# Editing an antibody against the toxin CcdB

CcdB is a toxin from Gammaproteobacteria that poisons DNA gyrase.

Target sequence: MSQFCAYKNPNPATRTQYPYLLDIQSGLLSELRTTIVIPLTPSKMAAQISLSRLNPTFILDGESFTAMTQDLAGVDRKQLGVQAYDLTSQRADITAAVDFVLSGI

The binder is an antibody Fv, numbered sequentially along each chain.

Starting design: VH: EVKLLESGPGLVAPSESLSITCTISGFKLSDIKVSWIRQPPGKGLEWLGVIHKEDETEFNSLFKSRLSITRDNSKSQVFLEMDSLQTDDTAMYYCAKTERKPFQIYWGQGTSVTVSS VL: EIVMTQSPKFMSTSIGDRVNITCKATQNEFPYFTWYQQKPGQSPQALIFLKVVRHTGVPARFTGSGSGTDFTLTINNVKSEDLADYFCLQISIETRTFGSGTKLEIK

Backbone model:
């Protein structure tokens, strides 16, 4: 199961800004044949006024990354690179961010 | 089945405090966040605040100095407290819970609060 | 402080028409909006999140658009079941702000 795994972004046009794509598919938009990803950006590149619940951070091999939950997108699974990190232990923070974006309340 | 039920005083005198209880059934309260929203008569919705799973709270900045949200997980209850009520605090008060699978927002029926002498 | 101004306040339309409802914010810390629908006698439910993404089960004739402080909900090919109040919602660091609302009536 690939849910809550971060994949390398193979797209040369976007991978400097978004090195990893976090797969969140499981029941959120379950009718899609693609997956839903949240792009991860280096935290030093993230907007200064981030909401901590909307934009959780993760330490990946010593570097901090911010989940840009507001930029989630559907992608074909073929557009994902290799699986680089398993963030399942962080699922509570990821799920809270998704819940925040779905309703706003 | 998830159900939310608000219970409040109905009538409150100006300058007094309001306490509303949201009772939740069909889900474990410790696993969810609960939001409070009100609707004054003939007006739109006003977001009041939220209590998260970890007991962290967020409040609408316009009301923050007057609001408190707490919970008792053993009773499956969330409490909204508001101080120094005035007549423009007259509204229907709702608690709400978001569900992911499938996505929907469960709302209570609301409880009417009138602030009047 | 963010104020959400929604227009029109009221709209009367015919089945099959195209309707635009706009929401303007005084400032925008996050450019993402949720659109809510409240049918008569029912609780509000989210239609569109992140300004453009439809929730599951929302017909394709509902679309969201906009950027900055100006956002639009478009209803193409209006149907009788679209009779409702429509609200935008914006998230800021300090609060969540609902728009003033639009009542859509069907002739």
């Amino acid at each position: 199961m690939s849910q809550f795994c971060a994949y390398k972004n193979p797209n040369p046009a976007t991978r400097t800004q978004y090195p990893y794509l976090l797969d969140i598919q499981s029941g959120l938009l379950s009718e899609l044949r693609t997956t839903i990803v949240i792009p991860l950006t280096p935290s030093k590149m993230a907007a200064q006024i981030s909401l901590s619940r909307l934009n959780p951070t993760f330490i990946l091999d010593g570097e901090s990354f911010t989940a840009m939950t507001q930029d989630l997108a559907g992608v074909d699974r073929k557009q994902l690179g290799v699986q680089a990190y398993d963030l399942t232990s962080q699922r509570a923070d990821i799920t809270a961010a998704v819940d925040f974006v779905l309703s706003g309340i | 089945e998830v159900k939310l039920l608000e219970s409040g005083p109905g009538l409150v005198a100006p300058s007094e405090s309001l306490s509303i209880t949201c009772t939740i059934s069909g889900f474990k309260l410790s696993d969810i966040k609960v939001s409070w929203i009100r609707q004054p008569p003939g007006k739109g919705l006003e977001w009041l605040g939220v209590i998260h799973k970890e007991d962290e709270t967020e409040f609408n900045s316009l009301f923050k100095s007057r609001l408190s949200i707490t919970r008792d997980n053993s009773k499956s209850q969330v409490f909204l407290e508001m101080d120094s009520l005035q007549t423009d605090d007259t509204a229907m008060y709702y608690c709400a819970k978001t569900e992911r699978k499938p996505f929907q927002i469960y709302w209570g029926q609301g409880t009417s609060v009138t602030v009047s002498s | 402080e963010i104020v959400m101004t929604q227009s029109p306040k009221f709209m009367s339309t015919s089945i099959g028409d195209r309707v635009n409802i706009t929401c303007k914010a005084t400032q925008n810390e996050f450019p993402y909006f949720t659109w809510y629908q409240q049918k008569p006698g029912q609780s509000p439910q989210a239609l569109i999140f992140l300004k453009v993404v439809r929730h599951t089960g929302v017909p394709a004739r509902f679309t969201g658009s906009g950027s900055g402080t100006d956002f639009t909900l478009t209803i193409n090919n209006v149907k009788s079941e679209d009779l409702a109040d429509y609200f935008c919602l914006q998230i800021s660091i300090e609060t969540r702000t609902f728009g003033s609302g639009t009542k859509l009536e069907i002739k």

The site centers on the target's last helix and its tail, G104 and I105, together with loops carrying I49 to L54, Q70 and L72. Binder residues are labelled heavy or light throughout. All structures and binding effects here are computed, and only experiments could confirm them.

## Light T56K and R96A

Light T56, in CDR-L2, has no steady contact. Light R96, in CDR-L3, packs against target F100 and hydrogen bonds to the G104 backbone. Computed binding goes down, and the mutant has no reliable pose. Alanine's lack of reach is a plausible cause, though the edits are not separated.

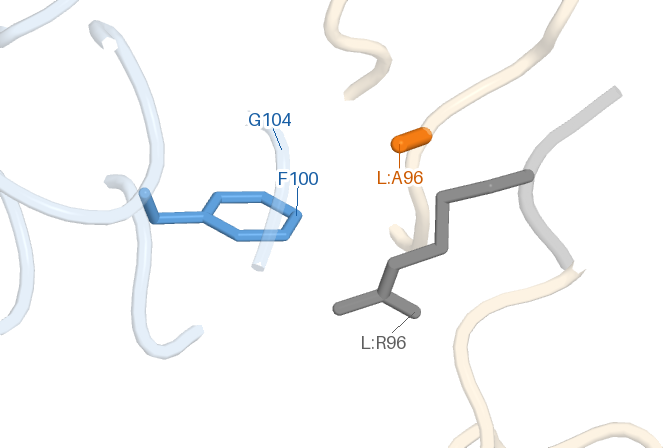
Light R96A near target F100 and G104, with the old side chain gray, the new one orange and target residues blue. Dashes in these pictures mark polar contacts in a single prediction; the description keeps to bonds found in a majority of the models.

## Heavy F103L and light R96K

Heavy F103, in CDR-H3, rests on target L102 and S103, while light R96 meets target F100 and G104. The pair is predicted to be damaging, and the binder cannot be placed with confidence. Leucine stays hydrophobic and lysine stays positive, so shape or hydrogen-bond geometry may matter at one or both positions.

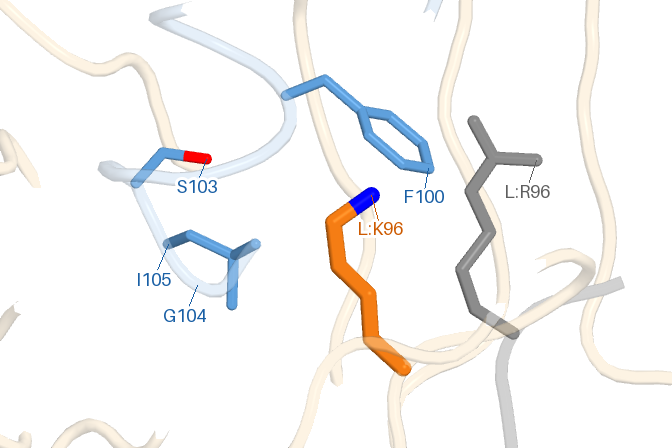
Light R96K beside target F100, S103, G104 and I105.

## Light L89T

Light L89, in CDR-L3, packs against target G104. This mutant is expected to be a weaker binder, with no dependable pose. Glycine has no side chain to offer, and the shorter, more polar threonine probably cannot fill the space beside it.

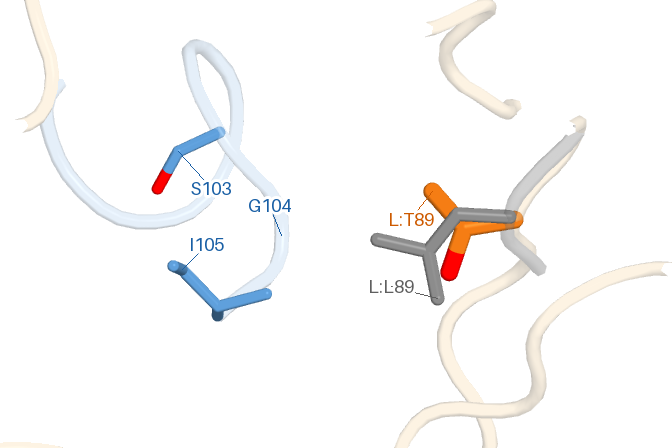
Light L89T overlaid near target S103, G104 and I105.

## Light L50N and S92N

Light L50, in CDR-L2, touches target Q70, L72 and V101, and light S92, in CDR-L3, grazes L51. The edits are predicted to be tolerated, with little change, and are not kept. Light N50 contacts only target Q70 but hydrogen bonds to its backbone, perhaps offsetting the lost packing. Light N92 still just grazes target L51.

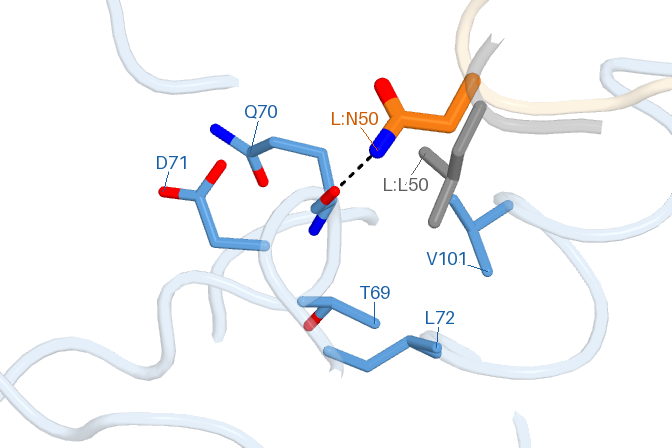
Light L50N among target Q70, L72 and V101.

## Heavy S35L and light F49W

Heavy S35, in CDR-H1, packs against target I105 and hydrogen bonds to its backbone. Light F49, a framework residue, covers target V101 and L102. The mutant ranks worse and yields no trustworthy pose. Both replacements are bulkier and leucine lacks serine's hydroxyl, so crowding or a lost hydrogen bond could be responsible.

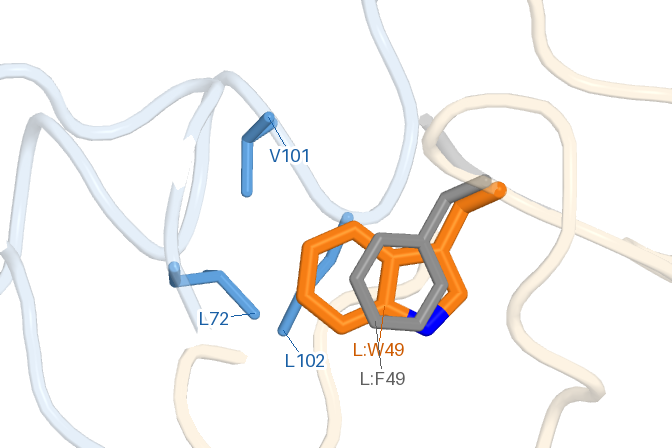
Light F49W overlaid near target L72, V101 and L102.

## Heavy F103D and light H55L

Heavy F103 lies against target L102 and S103. Light H55, in CDR-L2, also touches target L102 and hydrogen bonds to its backbone. These edits are expected to reduce affinity, and the pose is uncertain. Aspartate would put a charge against a hydrophobic side chain, and leucine cannot supply histidine's hydrogen bond. Either could explain the result.

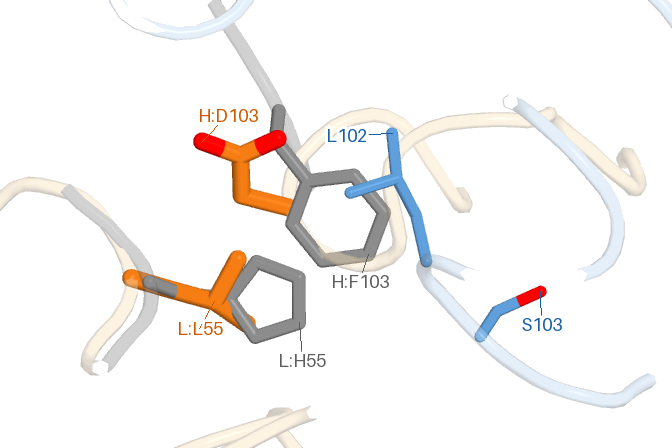
Heavy F103D and light H55L overlaid near target L102 and S103.

## Heavy E58W

Heavy E58, in CDR-H2, only brushes target R53. With tryptophan here, computed binding goes down and no convincing pose emerges. Even a light contact may matter when it places an acid near an arginine, or the large ring may simply not fit.

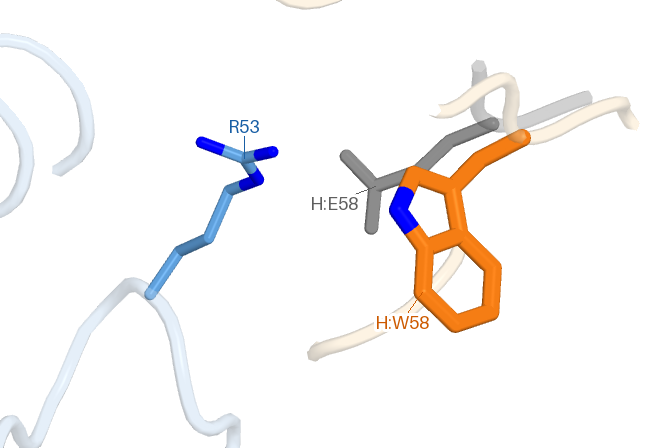
Heavy E58W overlaid near target R53.

## Heavy K33Q and K53H

Heavy K33, in CDR-H1, grazes target D99, F100 and I105. Heavy K53, in CDR-H2, has no lasting contact. The pair is predicted to be advantageous, and the mutant becomes the best design so far.

Heavy H53 packs against target A92 and D93 and hydrogen bonds to D93, while heavy Q33 lightly touches R53, A96 and D99. Heavy E58 now packs against target R53, and heavy I105 loses target I105. The added helix contact may help, as may removing positive charge near the target's arginine, but neither edit is tested alone.

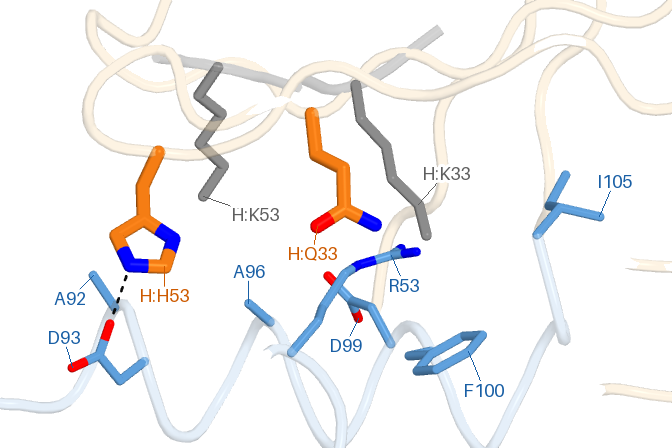
Heavy K53H and K33Q near target R53, A92, D93 and D99.

## Light P31N

Light P31, in CDR-L1, makes no steady contact with the target. The edit is expected to enhance affinity and is carried forward.

Light N31 makes no steady contact either, but other residues shift. Light F30 gains target S50, light Y32 trades packing on target Q70 for a hydrogen bond to the V101 backbone, and heavy Q33 hydrogen bonds to target R53. Replacing the rigid proline may let the loop settle differently.

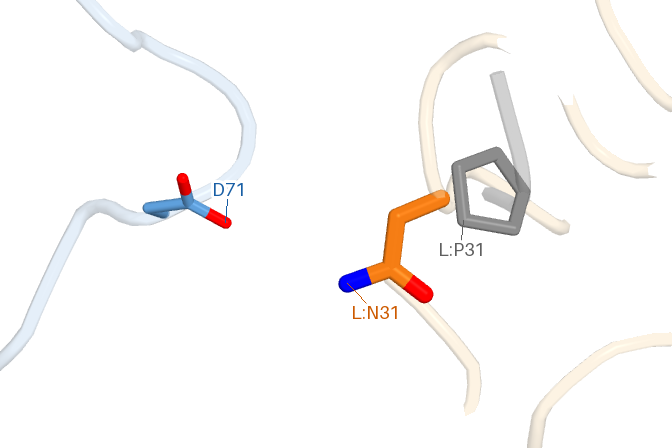
Light P31N overlaid near target D71.

## Heavy E58W in the edited background

In the best design so far, heavy E58 packs against target R53. With tryptophan the mutant ranks far worse and has no reliable pose. Both backgrounds therefore suggest that a flexible acid suits this arginine better than a bulky neutral ring.

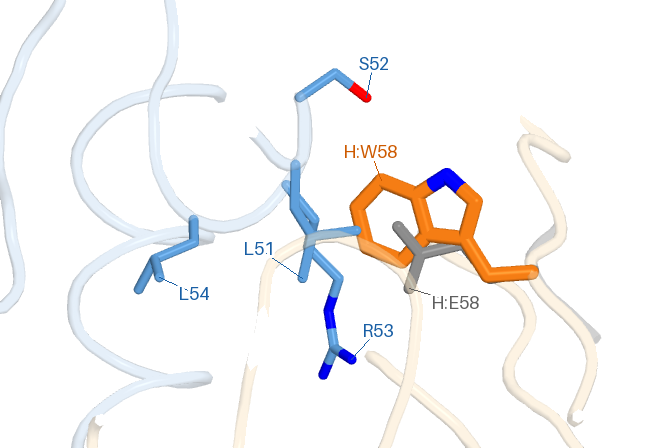
Heavy E58W overlaid near target L51, S52, R53 and L54.

## Heavy H52F and light H55L

Heavy H52, in CDR-H2, packs against target R53, and light H55 holds target L102 by packing and a backbone hydrogen bond. Computed binding goes down sharply.

Light L55 loses steady contact. Heavy F52 still touches target R53, which gains salt bridges to heavy E54 and E56 but loses heavy Q33's hydrogen bond and heavy V50's packing. Heavy E54 also approaches the like-charged target D93, which heavy H53 no longer packs against. Either the lost hold on target L102 or this rearrangement could be the cause.

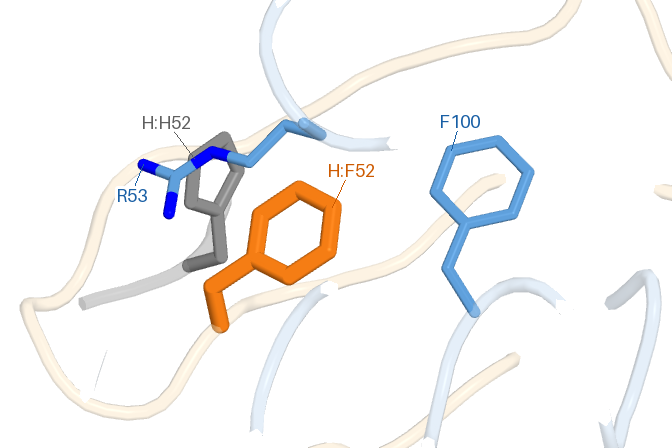
Heavy H52F beside target R53 and F100.

## Heavy H52Y and light F30V

Heavy H52 rests on target R53, while light F30, in CDR-L1, spreads across I49, S50, L51 and L54. The mutant is expected to be a weaker binder.

Light V30 loses that patch, probably because it is too short, and light Y32 loses its hydrogen bond to target V101. Heavy Y52 keeps touching target R53, but heavy Q33 and V50 again let go, heavy E56 forms a salt bridge there, and heavy E54 nears target D93. The repeated pattern suggests that larger rings at heavy 52 disturb their neighbors.

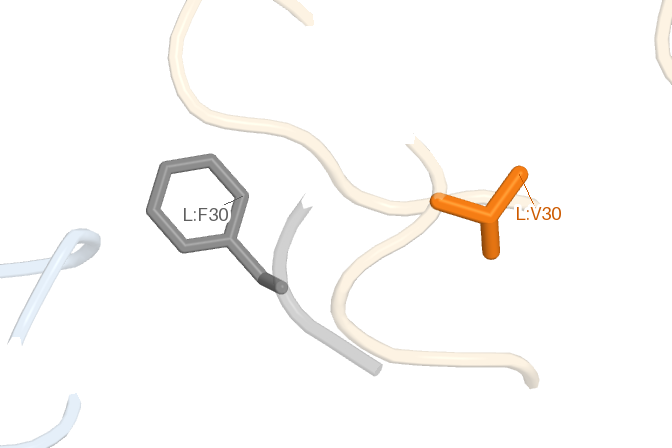
Light F30V in overlay, with no target residue close enough to be drawn.

## Heavy R100I and light I93T

Heavy R100, in CDR-H3, packs against target D99 and forms a salt bridge with it. Light I93, in CDR-L3, touches target I49 and L51. The combination is predicted to be damaging.

Heavy I100 packs against target T95 and D99 but cannot pair with the charge. Light T93 only skims target S50 and L51, and light F49 loses target V101. The missing salt bridge and thinner hydrophobic contact may both contribute.

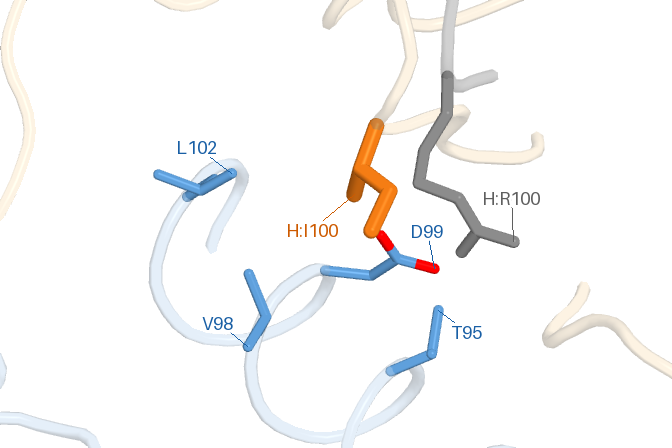
Heavy R100I near target T95, V98, D99 and L102.

## Light Y32L and I91G

Light Y32, in CDR-L1, packs against target V101 and G104 and hydrogen bonds to their backbones. Light I91, in CDR-L3, touches target F100 and G104. Computed binding goes up, and both edits are kept.

Light G91 has no steady contact, while light L32 packs against target L54, F100 and V101. Glycine may make room for leucine to reach this hydrophobic cluster, outweighing the lost hydrogen bonds, although the edits are only seen together.

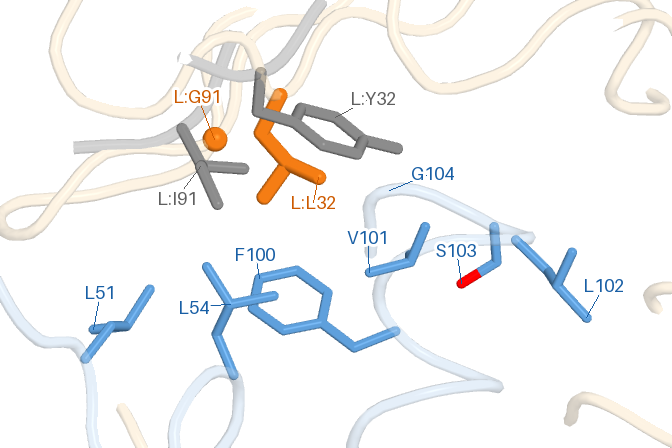
Light Y32L and I91G among target L54, F100, V101 and G104.

## Light F49G and L50V

Light F49 covers target V101 and L102, and light L50 touches Q70, L72 and V101. The edits are expected to reduce affinity greatly.

Light G49 hardly reaches target L102, and light V50 retains only V101. Light K51 gains target D71, but heavy R100 and F103 lose packing on target D99 and S103, respectively. Since the mutant carrying light L50N was tolerated, losing the ring is the likelier cause, though this is not isolated.

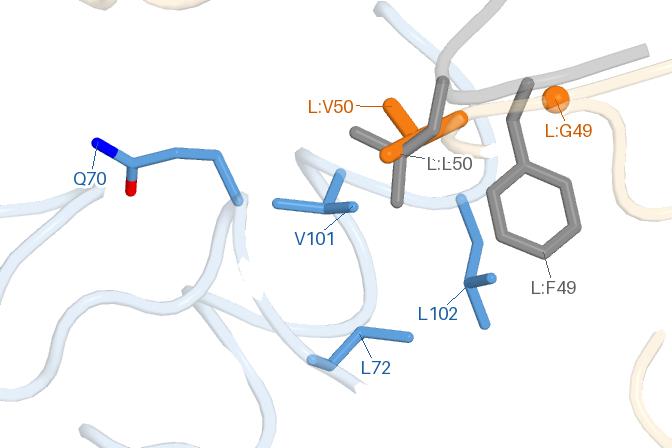
Light L50V and F49G near target Q70, L72, V101 and L102.

## The final design

The overall best carries heavy K33Q and K53H with light P31N, Y32L and I91G. It ranks far better than the start, with moderate confidence in its modelled interface.

Final design: VH: EVKLLESGPGLVAPSESLSITCTISGFKLSDIQVSWIRQPPGKGLEWLGVIHHEDETEFNSLFKSRLSITRDNSKSQVFLEMDSLQTDDTAMYYCAKTERKPFQIYWGQGTSVTVSS VL: EIVMTQSPKFMSTSIGDRVNITCKATQNEFNLFTWYQQKPGQSPQALIFLKVVRHTGVPARFTGSGSGTDFTLTINNVKSEDLADYFCLQGSIETRTFGSGTKLEIK

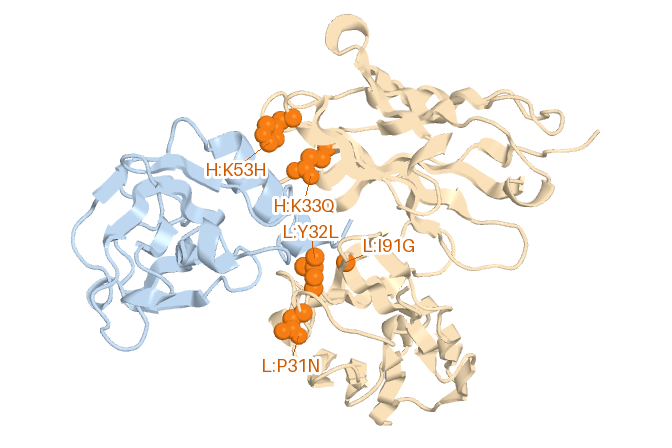
The final complex, with the target pale blue, the binder pale orange and side chains that differ from the start as orange spheres.

## What CcdB wants from a binder

The predictions favor hydrophobic cover for target F100, V101 and L102, supplied by light L32, light F49 and heavy F103, and for the target's I49 to L54 loop, supplied by light F30. At the target's tail, they favor leucine at light 89 and retain backbone hydrogen bonds from heavy S35, heavy W47, light Y36 and light H55.

Around this core, the favored partners are polar: heavy R100 for target D99, heavy H53 for target D93, and heavy Q33, H52 and E58 for target R53. Light R96 stays on target F100, despite lying near the like-charged R53.

The predictions argue against tryptophan at heavy 58 and threonine at light 89. More tentatively, because the evidence comes from paired edits, they discourage larger rings at heavy 52, shrinking the interface phenylalanines, and replacing light H55 or either contact arginine.